# A nanobody against LolB, swap by swap

Start with one glutamate. It sits on a strand of LolB, a bacterial outer-membrane lipoprotein, and our starting nanobody reaches it from both CDR1 and CDR3.

Here is the target: MRFLAAGTVALLFAACGAATEGIPPEALVVSARDAYVEARSVARSWDGAARLRYVEGEGVAATGVVAPEEGIWRFHYTALDRPQELVVEVSALETASAERPETSPPGYVIGDNALGASWIDSREVVEAIAAAGTAPAGPLSLLLVPTRPAQWVVRSAGDGRWRVHAETGELLSP

And here is the starting nanobody: QVQLVESGGGLVQPGRSLRLSCAASGYTIRFSTLAWYRQAPGKQRELVASITSKGRTNYADSVKGRFTISRDNGKNTVYLQMNSLKPEDTAVYYCNVMSGFYWGQGTQVTVSS

A model of the two together, with the target as the first chain:
Amino acid sequence: MRFLAAGTVALLFAACGAATEGIPPEALVVSARDAYVEARSVARSWDGAARLRYVEGEGVAATGVVAPEEGIWRFHYTALDRPQELVVEVSALETASAERPETSPPGYVIGDNALGASWIDSREVVEAIAAAGTAPAGPLSLLLVPTRPAQWVVRSAGDGRWRVHAETGELLSP
Amino acid sequence: QVQLVESGGGLVQPGRSLRLSCAASGYTIRFSTLAWYRQAPGKQRELVASITSKGRTNYADSVKGRFTISRDNGKNTVYLQMNSLKPEDTAVYYCNVMSGFYWGQGTQVTVSS
Repeated sequence: MRFLAAGTVALLFAACGAATEGIPPEALVVSARDAYVEARSVARSWDGAARLRYVEGEGVAATGVVAPEEGIWRFHYTALDRPQELVVEVSALETASAERPETSPPGYVIGDNALGASWIDSREVVEAIAAAGTAPAGPLSLLLVPTRPAQWVVRSAGDGRWRVHAETGELLSP
Repeated sequence: QVQLVESGGGLVQPGRSLRLSCAASGYTIRFSTLAWYRQAPGKQRELVASITSKGRTNYADSVKGRFTISRDNGKNTVYLQMNSLKPEDTAVYYCNVMSGFYWGQGTQVTVSS
């Protein structure tokens, strides 16, 4: 796996150590959907029937992306024939994964629920929040959970709190 | 499982210092904004200090100049150095990551003559 980016992309494989081509690192940003492309590939190599349970985002800018060294996306996968989950972490610089005991999103009971294909990107989430009033100030923490309906839960380092319908982008009560 | 474990609390006299630590496991703090909150009996939990992944800090007015938040990503730990402690600083201190999604169990700080 390889991306060409300004000093910001590290390959998972040890054989490729440099991705810098003189482009400023801040030019490479990664939304949840950008990161999902990487995470899904890793998860399918782990198990062809891997199911995405939930997604975390940390250090997310007010534009809905993570920049080099500032944030990360975490994708939590399970598979029926495996006792552990696979967590895939995607930053603007690198992708890494590890198996570990299954976790649940904090504050939510999701049972065996999994996310489908029809969730909006983190860019759209922050746009929906801004359109409804006060634009969120970064850094943001995001949680995409397979509640019924699926939702994005967004918090700022201050007191900002938002919930967004994962498929429609409609703001929900906090 | 994500665990945040605070330590370093205790009973101290006014004017003394304490250093709190919060060790994370099951969670890598490198990209996180880390925070210390406190809650005194009968009061709401309040932000004391925060530090971003790039090291930018923010402090409550009541602790500016006395408290210092810091992070050691290599040890997966966040610290709160508390100098010139006052009785008003008496509280349970909690560390927090992901803007309130993950909390520690807390460590008691008591400042009393």

We number sequentially along each chain, without an antibody numbering scheme, which makes that glutamate the target's E58. Every structure and outcome here is computed, with predicted complexes judged at their interface and nothing measured. In each round, a script makes swaps in the best design so far.

## Across the binding loops

We begin in CDR3 with G100D. The glycine's backbone hydrogen-bonds to the target's R155. When this swap goes in, predicted binding weakens, and the variant has no reliable pose. An aspartate near an arginine sounds attractive, but this spot may need glycine's flexibility or small size.

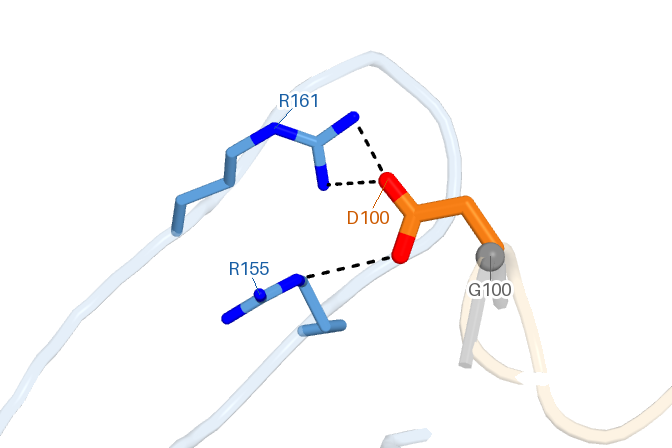
G100D near target R155 and R161, with the old side chain in gray, the new one in orange and the target's residues in blue. Only one of the repeated predictions is pictured each time, with dashes for its possible hydrogen bonds; the text follows the consensus of the predictions, so the two can differ.

Next is F31Q in CDR1, where the ring rests on the target's E69, G71 and I72. Predicted affinity drops sharply, and the complex becomes uncertain. Glutamine probably cannot replace a broad, nonpolar face lying against this loop and the start of the next strand.

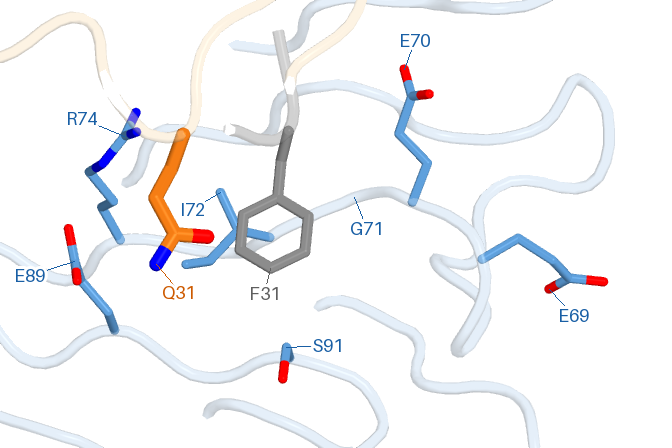
F31Q with target E69, E70, G71, I72 and R74.

Now take S99G/Y102E, both in CDR3. The serine hydrogen-bonds to target S141 and leans on R155, while the tyrosine bonds to target E56 and covers P106. This variant is predicted to bind worse, and its placement is unclear. Glycine gives up a hydroxyl, and glutamate may repel E56, but we cannot separate the effects.

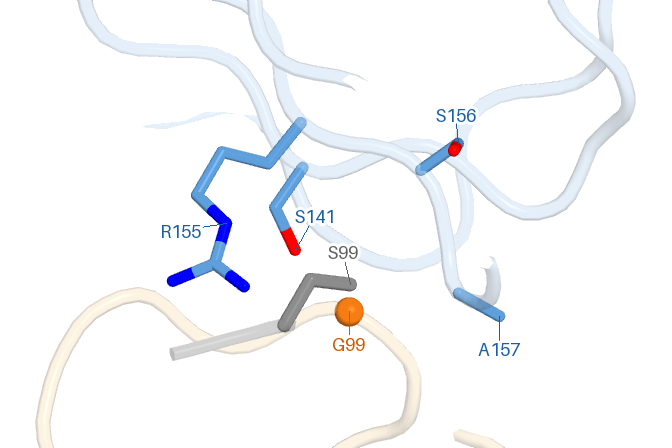
S99G with target S141, R155, S156 and A157.

The next round brings S32D/S53G. In CDR1, S32 hydrogen-bonds to target E58; in CDR2, S53 only brushes target E69 and E70. With these swaps, predicted binding is much weaker, and no convincing pose emerges. An acid facing E58 is the likely culprit, though the glycine may contribute.

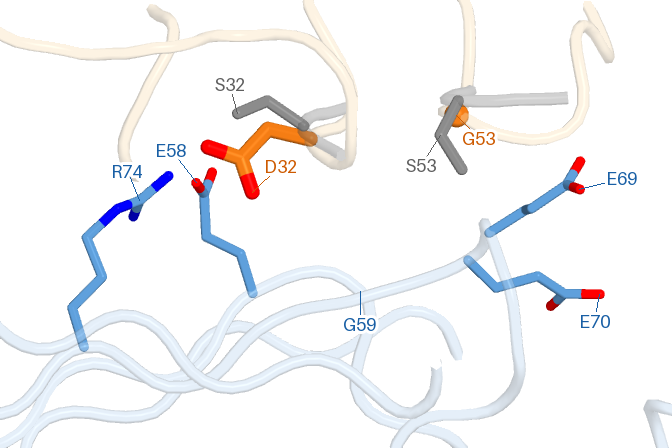
S32D/S53G laid onto the earlier design's pose, near target E58, E69 and E70.

Back in CDR3, we try M98T/F101R. The methionine lies against target E56, E58 and S141, and the phenylalanine nestles among target P106, S141, L143, V153 and R155. Computed affinity falls steeply, with no dependable model of the complex. I suspect the positive charge, placed in a largely nonpolar patch beside another arginine, but both swaps could matter.

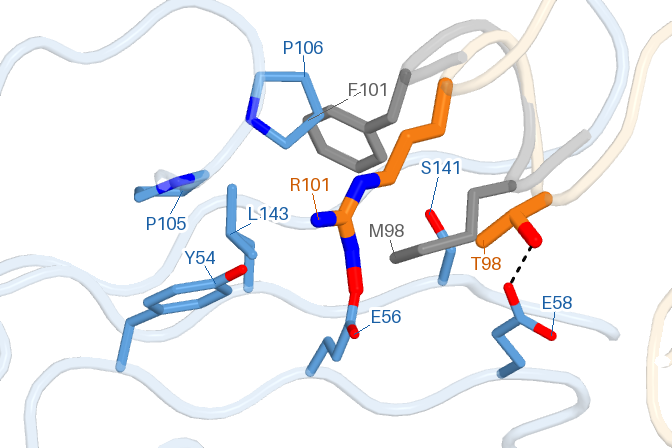
M98T/F101R with target E56, E58, P106, S141 and L143.

## CDR3 beside the target's S141

Still working from the starting design, we make S99N, replacing the serine that touches target S141 and R155. This variant is predicted to bind better, and it becomes the best design so far. The asparagine keeps a hydrogen bond to S141, adds bonds to the target backbone at P139 and A157, and packs against S141, R155 and S156. The binder's T52 also settles onto P139. The longer amide apparently reaches partners that serine cannot.

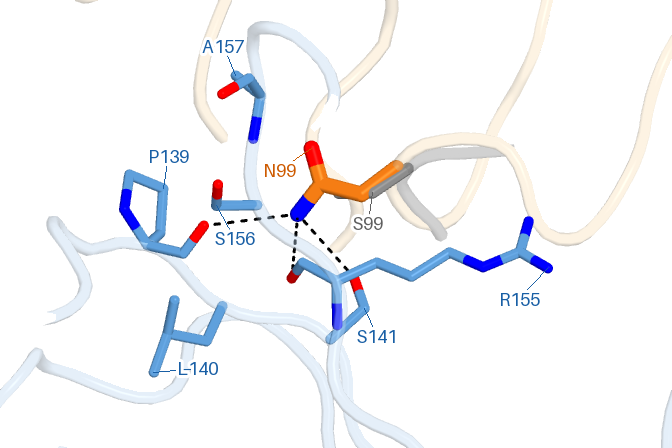
S99N with target P139, S141, R155, S156 and A157.

Then comes M98I/N99G. The methionine now touches target E56, E58, S141 and L143, and the asparagine holds the bonds we just saw. When we introduce the pair, modelled binding weakens greatly and the pose is unresolved. Losing the amide could explain that, although the branched isoleucine may also fit poorly.

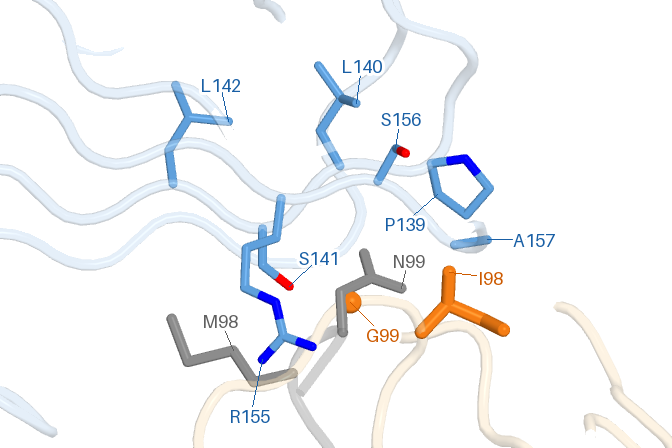
M98I/N99G with target P139, S141, R155 and A157.

Consider K54N/M98A. The CDR2 lysine rests on target E70, and the methionine still spans target E56, E58, S141 and L143. Predicted affinity improves, so we carry both swaps forward. N54 hardly meets E70, and N99 no longer packs on S141, but the backbone of A98 now hydrogen-bonds to that serine. The binder's F31 gains contact with target E58 and a backbone-to-backbone bond with target G59. Perhaps the smaller residue lets the loops sit closer, though neither swap is tested alone.

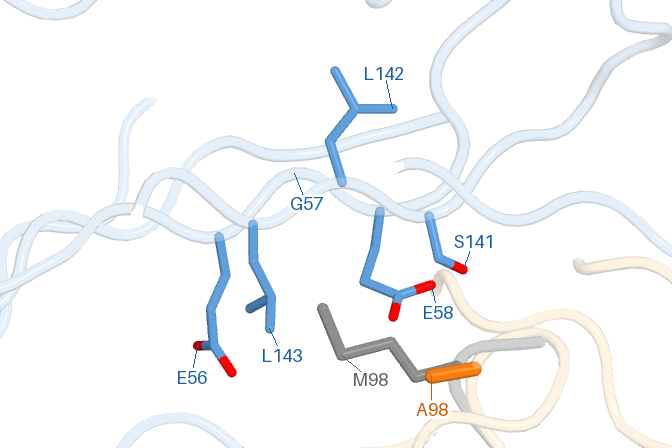
M98A with target E56, E58, S141 and L143.

We stay at that position for A98P, replacing the alanine whose backbone bonds to target S141. The variant is expected to bind far worse. Proline packs on E58 and S141, and N99 gains a bond to the target backbone at R155, but the bond from position 98 is gone. So are F31's links to E58 and G59. Proline has no backbone NH and a rigid ring, and either could unsettle this fit.

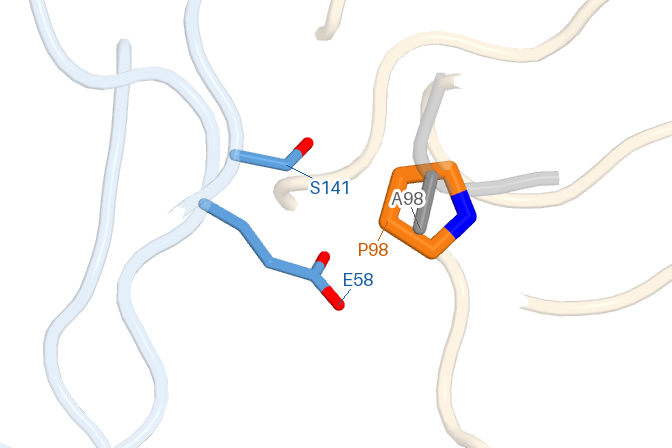
A98P with target E58 and S141.

## The rim and the middle of the site

Now for T28N/S53T. In CDR1, T28 bonds through its backbone to target R74, while S53 grazes target E70. With this pair in the best design so far, predicted binding weakens. N28 keeps the backbone bond, T53 packs on E70, and F31 leaves target E58. Such modest shifts do not clearly explain the result.

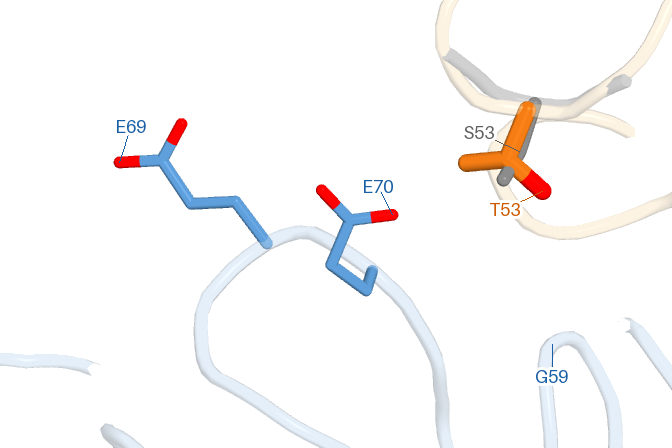
S53T with target G59, E69 and E70.

Next we make N99G by itself. The asparagine bonds to target P139, S141 and A157 and lies against R155 and S156. Expected affinity is greatly reduced, and the binder finds no clear position. This time the loss belongs to one swap, probably because glycine drops the side-chain bonds and loosens the loop.

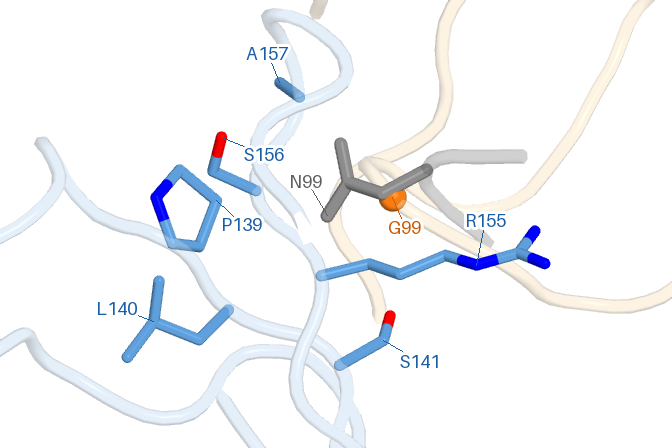
N99G with target P139, S141, R155, S156 and A157.

In CDR1, T28D/S32D replaces the residues that hydrogen-bond to target R74 and E58, respectively. This variant is predicted to bind much worse, and its pose cannot be trusted. Both variants containing D32 fare badly, which fits repulsion from E58, though each carries another swap.

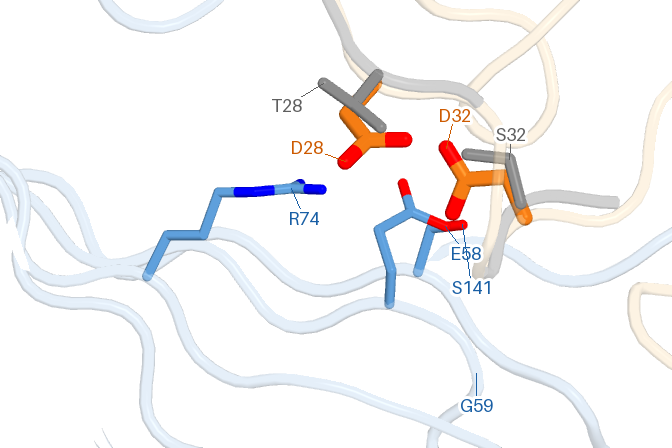
T28D/S32D laid onto the earlier design's pose, near target E58 and R74.

Then we try F31K/N54Y. F31 covers target E58 and the stretch from E69 to I72, with its backbone bonded to G59; N54 just skims E70. When these go in, computed binding is far weaker, with no settled pose. Lysine might seem suited to so many glutamates, but as with glutamine, the missing ring is the likely problem. The bulky tyrosine may add to it.

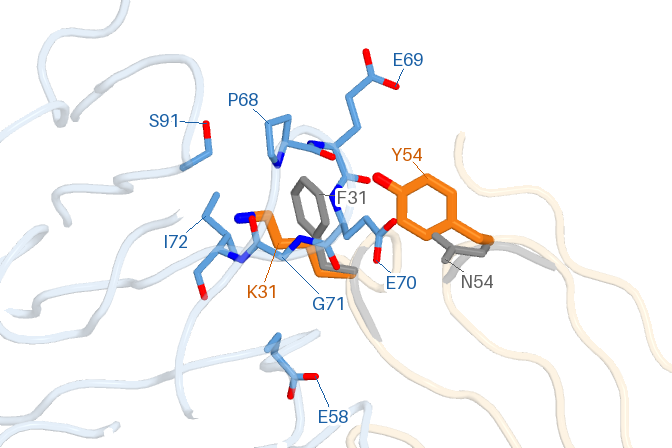
F31K/N54Y laid onto the earlier design's pose, near target E58, E69, E70, G71 and I72.

## Around the target's E58 and E70

Y27H/S32Y changes CDR1 residues that both hydrogen-bond to target E58. Predicted affinity is sharply reduced. H27 bonds to and packs against target R100 instead, while Y32 lies on E58 and bonds to target R74. The binder's T28 loses its bond to R74, and F31 loses E58 and G59. CDR1 seems to shift, and its new contacts apparently do not make up for the old ones.

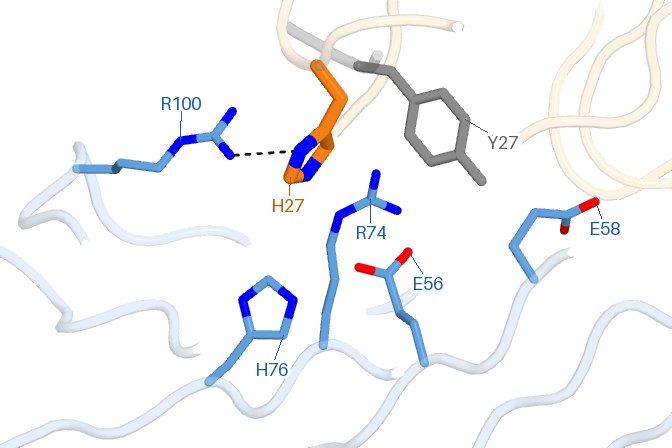
Y27H with target E58, R74 and R100.

With T33R/A98D, we replace a CDR1 threonine that lightly touches target E58 and P139, along with the alanine bonded to target S141. The variant is expected to bind far worse, and we get no credible complex. Arginine may crowd the interface, and aspartate brings another acid close to E58; either could be responsible.

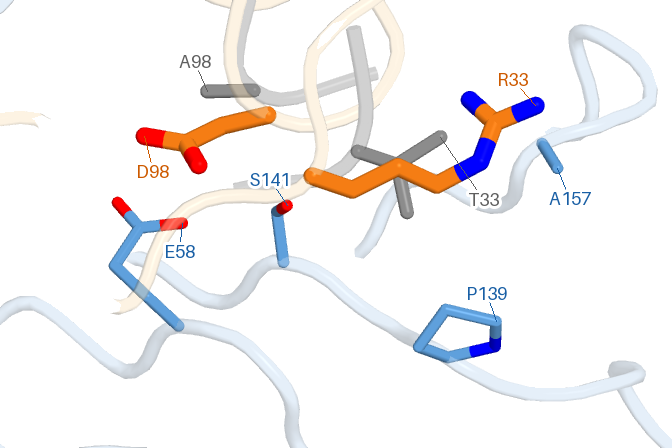
T33R/A98D with target E58, P139, S141 and A157.

Now look at A98S/N99L. Both old residues bond to target S141, and N99 also reaches the target backbone at P139 and A157. Once the pair is introduced, predicted binding weakens greatly. S98 bonds to E58 and S141, while the binder's S32 and F31 lose their hold on E58. Leucine packs against target L140, S141, R155 and S156 but makes no hydrogen bonds. It is about the size of asparagine, so filling the space is probably not enough, though the serine may share the blame.

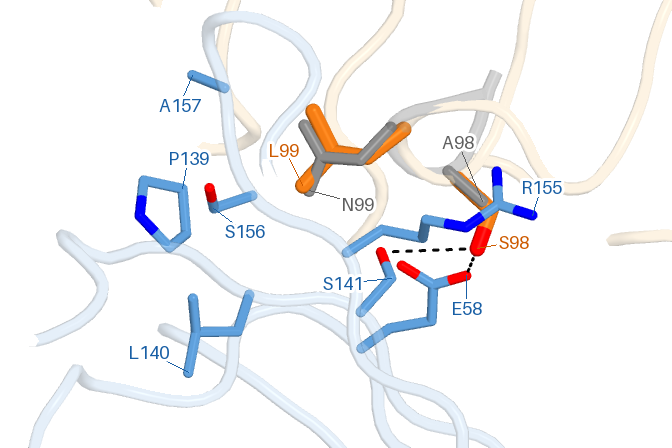
A98S/N99L with target E58, P139, S141, R155 and A157.

We turn to T28S/N54V. The threonine has its backbone bond to target R74, and the asparagine only brushes target E70. Predicted affinity improves, and we keep both swaps. V54 packs against E70, while S28 barely reaches R74 and F31 comes off target E58. Valine may suit the nonpolar stem of that glutamate, but we cannot credit it alone.

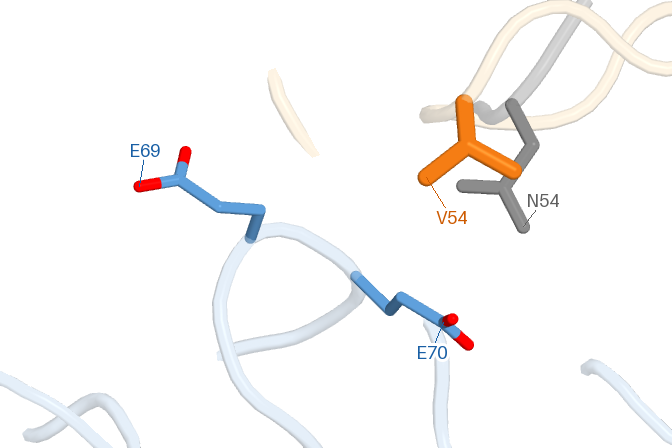
N54V with target E69 and E70.

## What LolB asks of a binder

That variant is the best overall, differing from the starting nanobody by T28S/K54V/M98A/S99N. Its modelled interface is confident, and it is predicted to bind far better than the start.

Here is its sequence: QVQLVESGGGLVQPGRSLRLSCAASGYSIRFSTLAWYRQAPGKQRELVASITSVGRTNYADSVKGRFTISRDNGKNTVYLQMNSLKPEDTAVYYCNVANGFYWGQGTQVTVSS

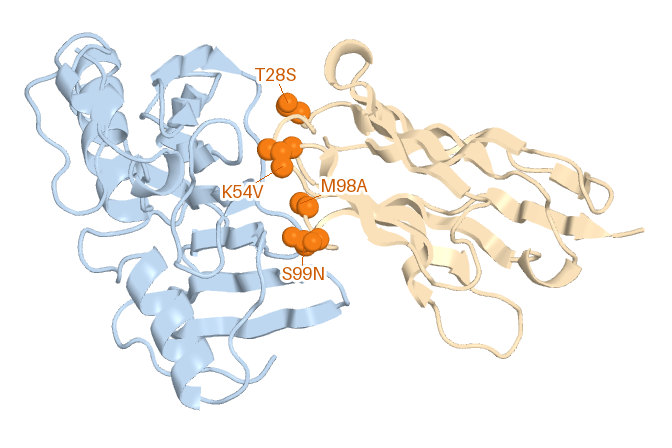
The final complex, with the target in pale blue, the binder in pale orange and the side chains that differ from the start as orange spheres.

So what do the predictions favor? In CDR3, they favor asparagine at 99, bonding to the target's S141 and its backbone at P139 and A157. Beside it go a small alanine at 98, whose backbone can reach S141, and glycine at 100. The best design keeps F101 in the nonpolar patch around target L143 and V153, and Y102 on target P106, though those positions are only tested in paired swaps.

In CDR1, the predictions favor an aromatic ring at 31 against target E69 to I72, with its backbone paired to G59, and neutral hydrogen-bond donors, Y27 and S32, facing E58. The rim looks more forgiving: the best design has serine at 28 and valine at 54, and does without both the bond to target R74 and the original salt bridge to target E70.

They argue against proline at 98, glycine at 99 and aspartate at 100. With less certainty, they also argue against leucine at 99, acids near the target's E56 and E58, and charges in place of either phenylalanine. For all the charge on this surface, the predictions favor well-placed neutral hydrogen bonds and close packing.